# Mutational analysis of a minibinder against a peptidoglycan endopeptidase

The target was a peptidoglycan endopeptidase, with the sequence: MLDKYRSARYKSGGRGERVGGIRLFDCYGLVRAVRAEQYGLPTLPTYAGVPTDNPRRVNVALREVRQGLQPCGVQSGAMVLCWTGELALHCGVVVPLNGLLGVLECTVDAGVRWQSVRSFTAEFSNVEYFT

The starting design was an 81-residue minibinder: MSKGKEVKTGKELVDAMKENEDKTPKTVRRILKQYGENPDFFELLNEIIEKKGKEFLRKFAEYLNKKVASKGFDWKEVLLN

Structure prediction before any mutation:
Amino acid sequence: MLDKYRSARYKSGGRGERVGGIRLFDCYGLVRAVRAEQYGLPTLPTYAGVPTDNPRRVNVALREVRQGLQPCGVQSGAMVLCWTGELALHCGVVVPLNGLLGVLECTVDAGVRWQSVRSFTAEFSNVEYFT
Amino acid sequence: MSKGKEVKTGKELVDAMKENEDKTPKTVRRILKQYGENPDFFELLNEIIEKKGKEFLRKFAEYLNKKVASKGFDWKEVLLN
């Protein structure tokens, strides 16, 4: 599963479109793609035209997505909403690797990466999970 | 440099966090990396500070203190003083 996403690159507003065989995602685009493609969950809204380099619009969009989902614990396919104070500016998706649940995320400087839930949340503020 | 200047703008808040980055949690460091030079982020913070004033800054300082305990360092002194 992770191999399908590992080569993807970050692009603000990316929703999985391919350029030269490389998929482009931002943080939300990756979550949207993984939930639909790997877990058969209802497809999240695209929020086309909401690039992640516009933090005001990202905060609004992630808060709206949150309202349409069901709170849950740590489970495969869950969206991880990352709060920085009162702002929702980042998200990831829970996926297993080698029998351990972790967070798959797409970031500007690292592209797609995976960390255990413990490692991901060790220094973060409040995180929430939604299915 | 003098500590404890009252923050009045979003850029001043960002600058305070950059100057004391070792006293911030990882989520803040990621936000600073992604948005720390972004004028739209400064304006978003400006609006929050204008609307909520010292209450926002106090709550944010308490959040920062809670996430990264540092002896002899208090974010309220940095943001509100």
């Amino acid at each position: 599963m992770l191999d399908k996403y590992r080569s993807a690159r970050y692009k603000s507003g990316g929703r999985g479109e391919r350029v030269g065989g490389i998929r482009l995602f931002d943080c939300y685009g990756l979550v949207r793609a993984v939930r639909a493609e790997q877990y058969g969950l209802p497809t999240l809204p695209t929020y086309a035209g909401v690039p992640t380099d516009n933090p005001r619009r990202v905060n609004v969009a992630l808060r709206e997505v949150r309202q349409g989902l069901q709170p849950c614990g740590v489970q495969s396919g869950a969206m991880v909403l990352c709060w920085t104070g009162e702002l929702a500016l980042h998200c990831g998706v829970v996926v297993p690797l080698n029998g351990l649940l972790g967070v798959l995320e797409c970031t500007v400087d690292a592209g797609v990466r995976w960390q255990s839930v413990r490692s991901f949340t060790a220094e973060f503020s409040n995180v929430e999970y939604f299915t | 440099m003098s500590k404890g200047k009252e923050v009045k703008t979003g850029k001043e808040l960002v600058d305070a966090m950059k100057e004391n980055e070792d006293k911030t949690p990882k989520t803040v460091r990621r936000i600073l990396k992604q948005y720390g030079e972004n004028p739209d982020f400064f304006e978003l913070l400006n609006e929050i500070i204008e609307k909520k004033g010292k209450e926002f800054l106090r709550k944010f300082a308490e959040y920062l203190n809670k996430k990264v305990a540092s002896k002899g360092f208090d974010w309220k002194e940095v943001l509100l003083n």

All structures and changes in binding described here were predicted by computer, and none was measured in the laboratory.

1. V7L ranked about the same as the starting design, which remained the baseline. Position 7 lay in a binder loop, where neither valine nor the larger leucine made lasting contact with the target. A salt bridge appeared elsewhere, between binder Arg30 and target Glu123, without evident benefit.

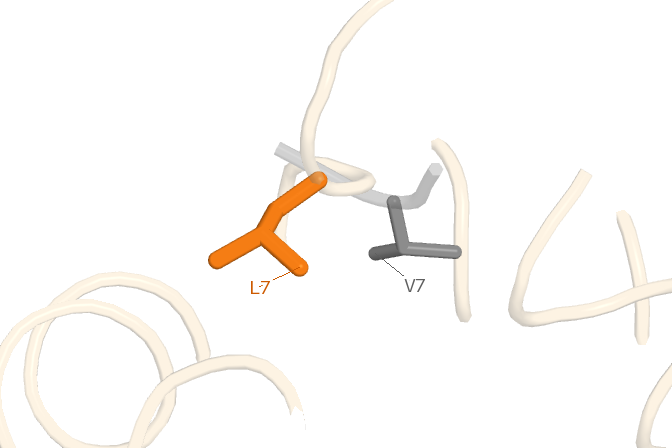
V7L is shown with the old side chain in gray and the new one in orange, with no target residue (blue in other close-ups) near enough to draw. Only one of the repeated predictions is pictured each time, with dashes for its possible hydrogen bonds; a bond that most other predictions lack is treated as absent in the text.

2. V68Q, in another loop, was predicted to be harmless but offered no gain and was not kept. The polar glutamine, like the hydrophobic valine, found no consistent partner on the target. Binder Arg30 again paired with target Glu123, and again the ranking held level.

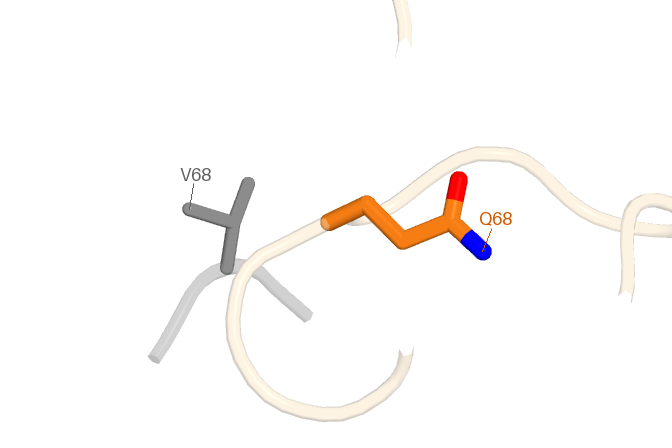
V68Q is shown with no target residue close enough to draw.

3. D40S, in helix 3, was computed to be neutral, and the baseline stood. The aspartate had only grazed target Asp53 and Pro55, while the serine settled against Pro55. The negative charge at this position was apparently dispensable in the starting design.

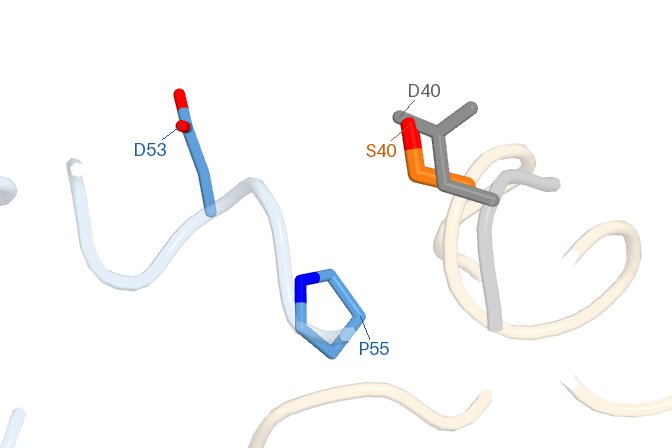
D40S is shown beside target Asp53 and Pro55.

4. L44E ranked worse and was discarded. The leucine, in helix 3, had rested against target Arg56 and Leu87. Glutamate kept those contacts and added hydrogen bonds to the target's Arg56 backbone and Asn59. Elsewhere, binder Arg30 gained a salt bridge to target Asp109, and binder Lys26 lost touch with target Glu123. The new polar interactions probably could not repay the cost of partly burying a carboxylate beside the hydrophobic Leu87.

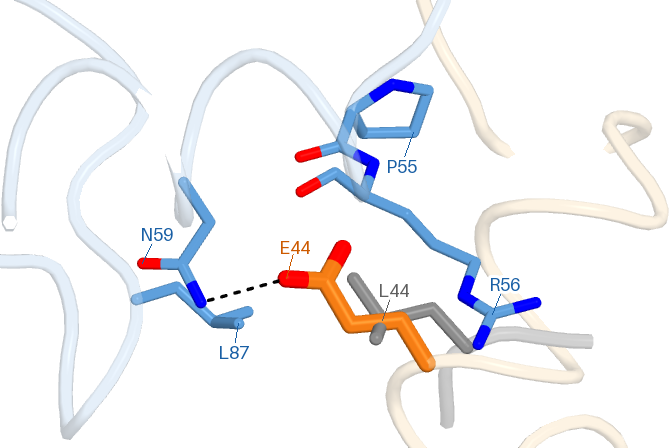
L44E is shown with target Pro55, Arg56, Asn59 and Leu87.

5. Y35I was predicted to be harmful and was not carried forward. From helix 2, the tyrosine had hydrogen-bonded to the backbone of target Thr52 and lain against target Thr52, Asp53, Pro55 and Leu89. With isoleucine, the binder could not be placed reliably on the target, so no new contacts could be assigned. A short, β-branched side chain was plausibly unable to span the surface that the ring had covered.

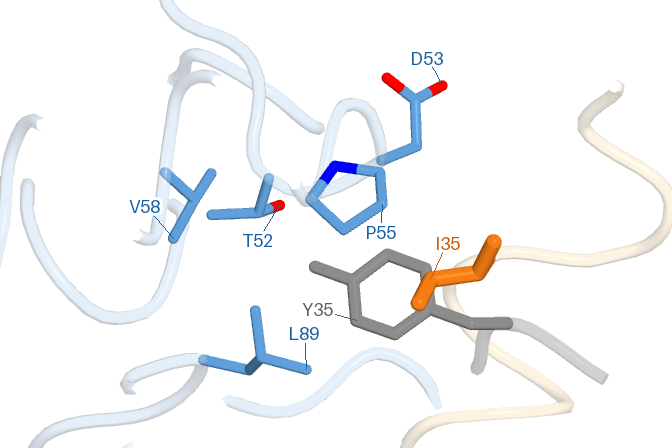
Y35I is shown among target Thr52, Asp53, Pro55, Val58 and Leu89.

6. The R29Y variant ranked far worse than the baseline and was dropped. Binder Arg29, in helix 2, had made no persistent contact with the target, yet the tyrosine variant had no dependable binding orientation. The contacts did not explain the loss, although an effect on the binder's own fold or charge was possible.

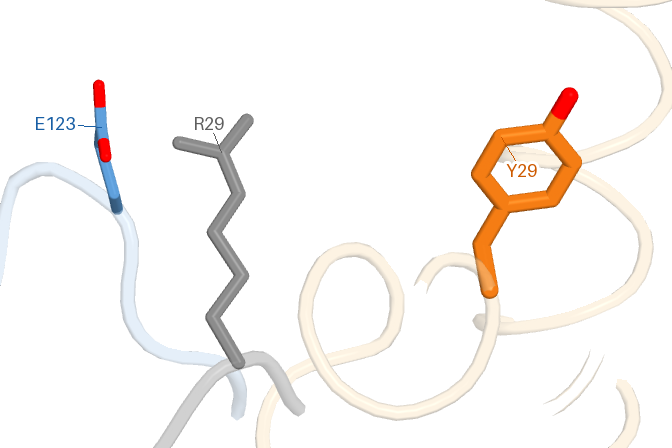
The R29Y variant is laid onto the earlier design's pose, with target Glu123 drawn.

7. Y35F left the ranking essentially unchanged, so tyrosine stayed in the baseline. Lacking the hydroxyl group, phenylalanine gave up the hydrogen bond to the target's Thr52 backbone but still covered Thr52, Asp53, Pro55 and Leu89. Binder Arg30 also gained a salt bridge to target Asp109, and binder Lys67 met target Glu123. Set beside the isoleucine result, this suggested that the aromatic ring mattered more than the hydrogen bond.

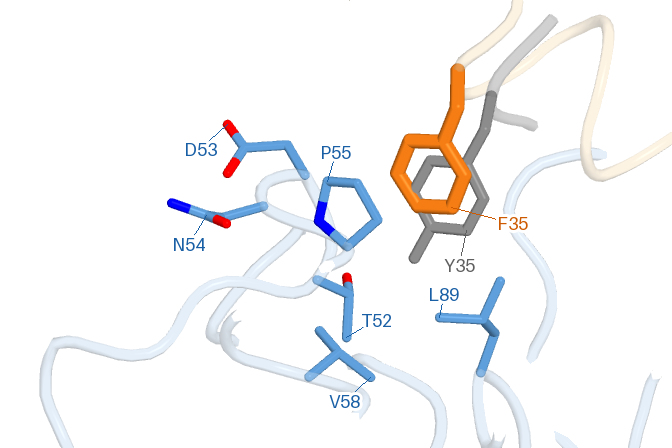
Y35F is shown with target Thr52, Asp53, Asn54, Pro55, Val58 and Leu89.

8. E43Y was computed to be neither favorable nor unfavorable and was not retained. The glutamate in helix 3 had only brushed target Arg56, and the tyrosine did no more. An arginine can pair with a carboxylate or stack on a ring, but neither side chain seemed to engage it closely enough to matter.

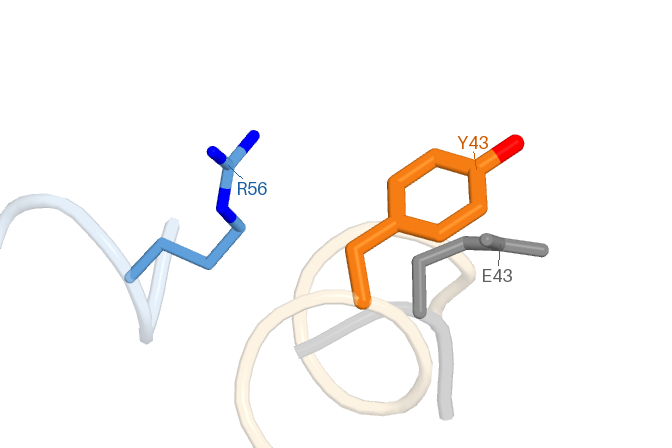
E43Y is shown next to target Arg56.

9. Y35W ranked better and became the new baseline. Like tyrosine, tryptophan hydrogen-bonded to the backbone of target Thr52 and lay against target Thr52, Asp53, Pro55 and Leu89. Nearby, binder Asp40 came into contact with target Asn54. The indole offered an NH donor on a broader aromatic face, and proline rings pack well against such faces. Since position 35 kept the same partners, fuller coverage of this patch was the likeliest reason for the gain.

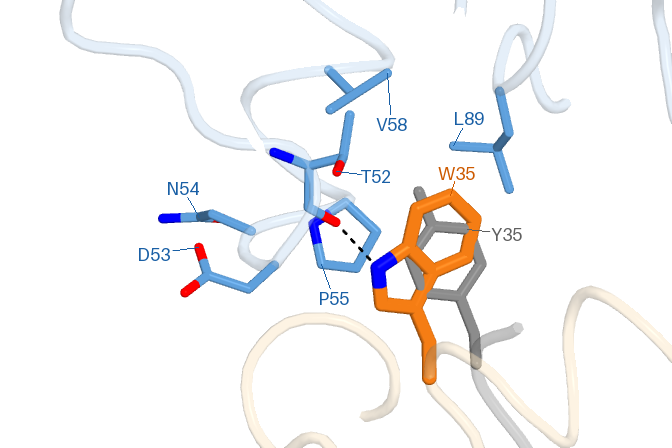
Y35W is shown among target Thr52, Asp53, Asn54, Pro55, Val58 and Leu89.

10. M17L, made on the Y35W baseline, was computed to be unfavorable and was set aside. Neither residue at this helix 1 position engaged the target steadily. Even so, binder Asp40 lost its contact with target Asn54, while binder Leu44 gained one with target Pro55. Exchanging flexible methionine for branched leucine may have altered the binder's internal packing, but no direct contact accounted for the result.

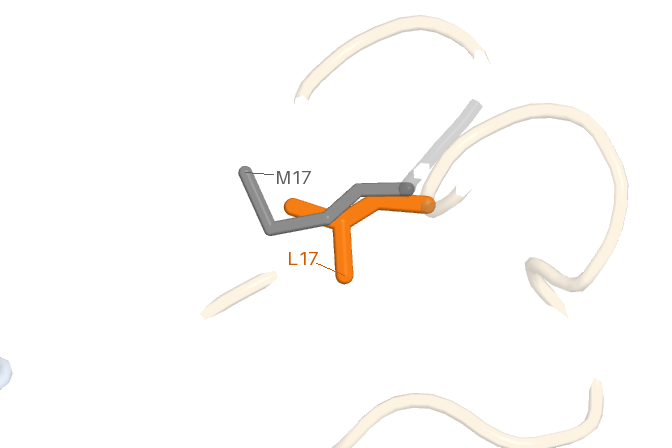
M17L is shown with no target residue within drawing range.

11. D40Y ranked worse, and the aspartate was kept. In this baseline it lay against target Asn54 and Arg56, whereas tyrosine retained only Asn54. Contacts also shifted along helix 2, where binder Thr27 stopped packing against target Glu123, and binder Arg30 left target Thr107 and picked up Glu105 and Phe124. Because serine had been tolerated, albeit in the starting design, the bulk of the ring was a likelier cause than the lost charge.

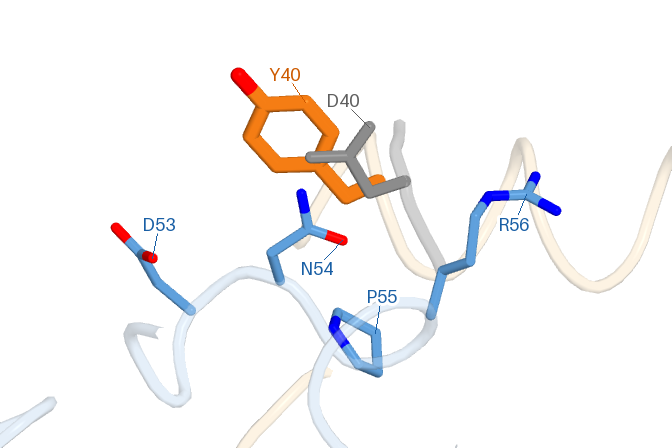
D40Y is shown with target Asp53, Asn54, Pro55 and Arg56.

12. The helix 2 mutation Q34R was predicted to be harmful and was rejected. Glutamine had hydrogen-bonded to target Tyr10; arginine preserved that bond and also leaned against Tyr10. The contacts therefore did not explain the decline. One possibility was that another positive charge was poorly accommodated so close to binder Arg30 and Lys33.

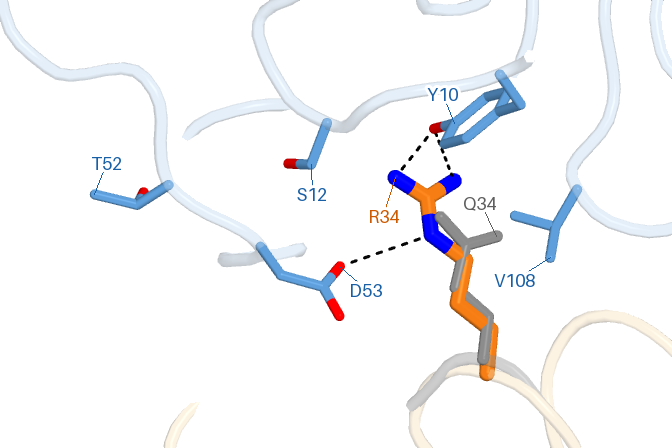
Q34R is shown with target Tyr10, Ser12, Thr52, Asp53 and Val108.

13. With F41V in helix 3, the design ranked worse, and the baseline was unchanged. Valine still met target Pro55, as phenylalanine had, but binder Asp40 lost its packing against target Asn54, as did binder Leu44 against target Arg56. Short, β-branched and a poor helix former, valine may have failed to support these neighbors in their positions.

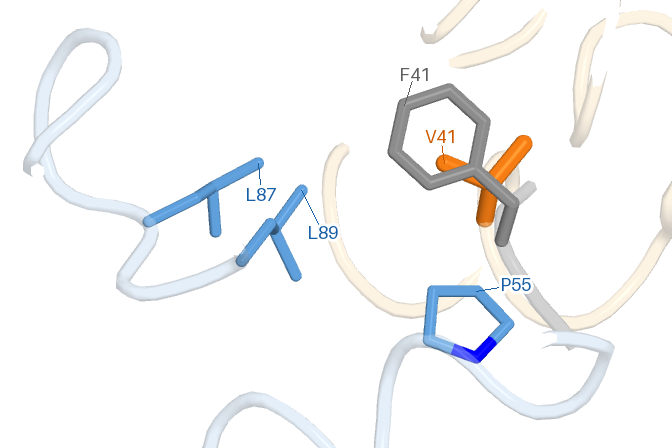
F41V is shown beside target Pro55, Leu87 and Leu89.

14. F60M was computed to be unfavorable and was not adopted. The phenylalanine in helix 4 had lain against target Gly85, which methionine scarcely reached. Binder Asp40 and Leu44 again lost their respective contacts with target Asn54 and Arg56. Glycine leaves its backbone exposed, and a flat, rigid ring probably covered that surface better than a flexible chain could.

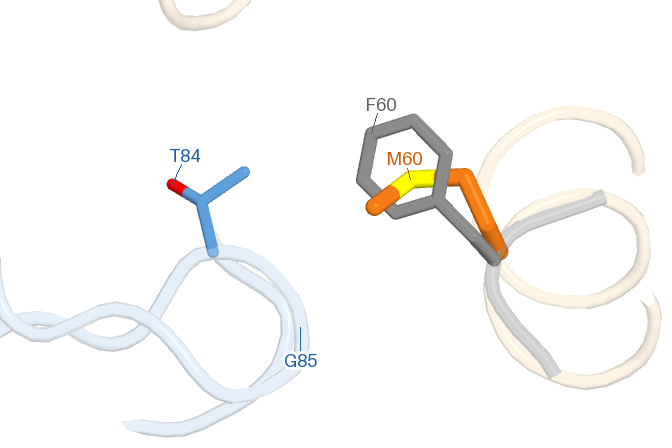
F60M is shown next to target Thr84 and Gly85.

15. T27A was predicted to be helpful and joined Y35W in the baseline. Like threonine, alanine at this helix 2 position sat against target Glu123 and Phe124 and hydrogen-bonded to Glu123 through its own backbone, an interaction that needed no side-chain hydroxyl. Binder Arg30 gained a salt bridge to Glu123, but the same bridge had brought no benefit with V7L or V68Q. Alanine's small size and strong preference for helices may instead have allowed an easier fit.

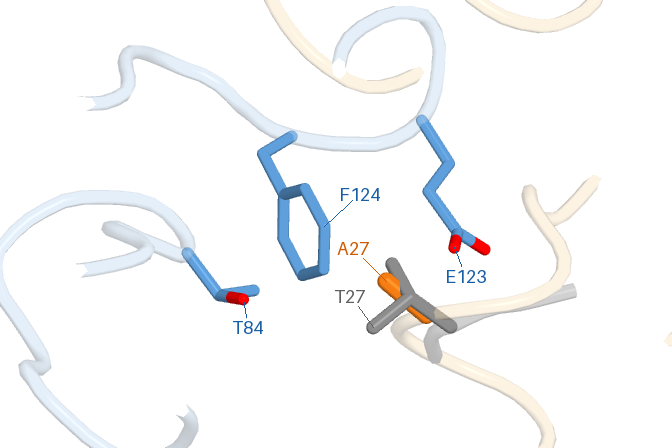
T27A is shown with target Thr84, Glu123 and Phe124.

16. F42Y ranked level with the new baseline and was left out. Although it belonged to helix 3, which faced the target, position 42 made no sustained contact with either ring in place. The added hydroxyl group appeared to be tolerated without contributing to the interface.

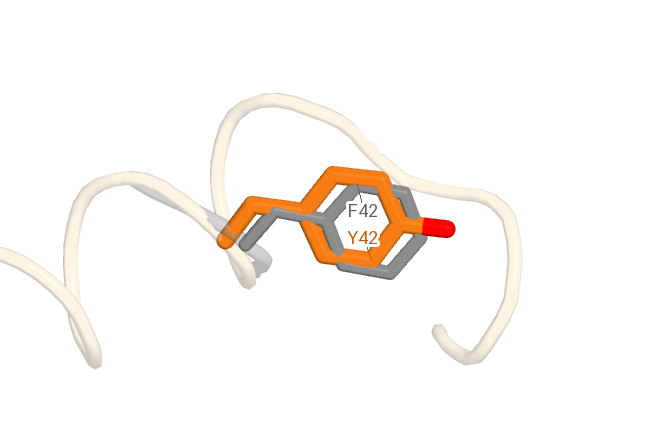
F42Y is shown with no target residue near enough to include.

17. A69P was predicted to be harmless, with no advantage to carry forward. Neither alanine nor proline in this binder loop held a contact with the target. Elsewhere, binder Phe41 reached target Leu87, and binder Lys67 parted from target Glu123. The loop seemed able to accept proline's restricted backbone.

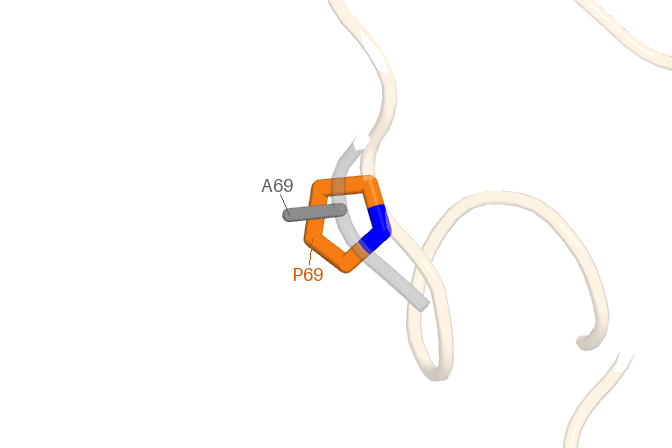
A69P is shown without target residues, none being close enough to draw.

18. F41L ranked far better and was added to the baseline. Leucine itself only grazed target Pro55, against which phenylalanine had packed. Around it, however, binder Trp35 gained contact with target Asp53, binder Leu44 with target Asn59, and binder Leu45 with target Leu87. Binder Ile48 and Lys67 gave up contacts with target Leu87 and Glu123, respectively. Leucine is less bulky than phenylalanine, yet longer and better suited to a helix than valine. It may thus have let its neighbors settle onto the target while still supporting helix 3.

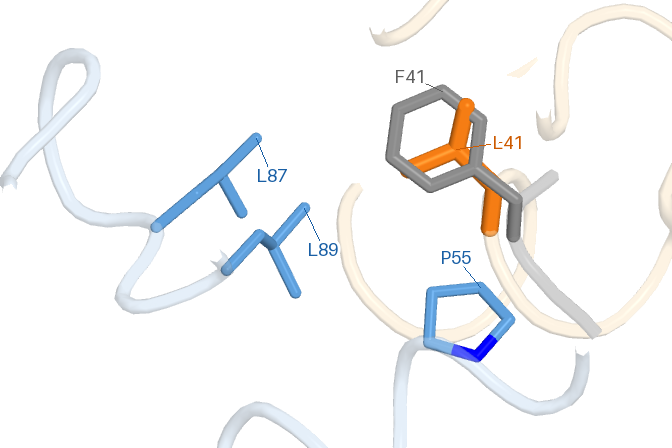
F41L is shown beside target Pro55, Leu87 and Leu89.

19. K52H was computed to be unfavorable, and the lysine stayed. From helix 3, it had lain along target Glu86 and formed a salt bridge with it. Histidine, shorter and mostly uncharged at neutral pH, made no lasting contact with the target. Binder Trp35 also lost target Asp53, while binder Ile48 regained target Leu87. Loss of the ion pair was the simplest explanation.

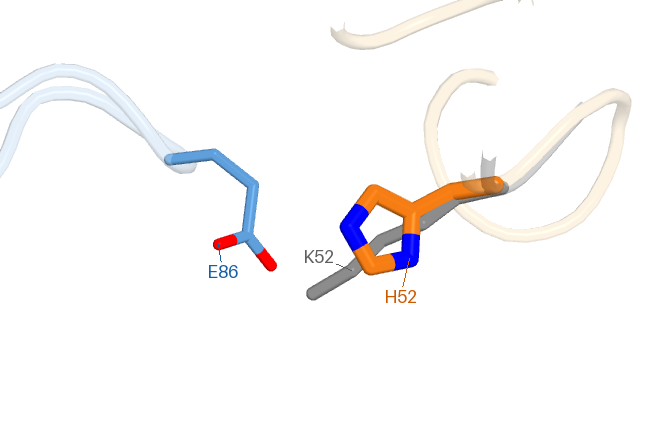
K52H is shown next to target Glu86.

The best design was variant 18, which combined T27A, Y35W and F41L. It ranked far better than the starting design, and its interface was predicted with confidence.

Its sequence was: MSKGKEVKTGKELVDAMKENEDKTPKAVRRILKQWGENPDLFELLNEIIEKKGKEFLRKFAEYLNKKVASKGFDWKEVLLN

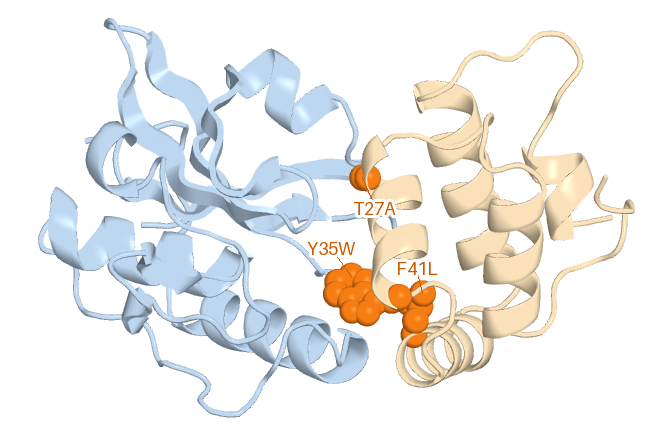
The final complex is shown with the target in pale blue, the binder in pale orange and the side chains changed by T27A, Y35W and F41L as orange spheres.

Against this target, the predictions favored a large aromatic residue at binder position 35, covering target Thr52, Asp53, Pro55 and Leu89. Tryptophan ranked above tyrosine and phenylalanine, and isoleucine below them. In helix 3, they favored leucine at position 41, apparently for the packing it allowed its neighbors, and a hydrophobic leucine over glutamate at position 44, beside target Leu87. They also preferred a small alanine at position 27 against target Glu123 and Phe124, and a phenylalanine ring at position 60 over target Gly85.

Among the polar contacts, the predictions favored keeping binder Gln34 on target Tyr10 and binder Lys52 on target Glu86. The final model also had salt bridges from binder Arg30 to target Asp109 and Glu123 and from binder Glu47 to target Arg56, along with hydrogen bonds from binder Asn38, Tyr63 and Lys67 to the target backbone. These latter positions were never mutated, so their contributions remained untested.

The predictions argued against β-branched side chains at binder positions 35 and 41, a carboxylate at 44, a bulky ring at 40, arginine at 34, histidine at 52 and methionine at 60. They also favored retaining binder Met17 and Arg29, although neither steadily touched the target. Overall, they appeared to reward side chains whose size and shape suited their surroundings more than those that simply added contacts.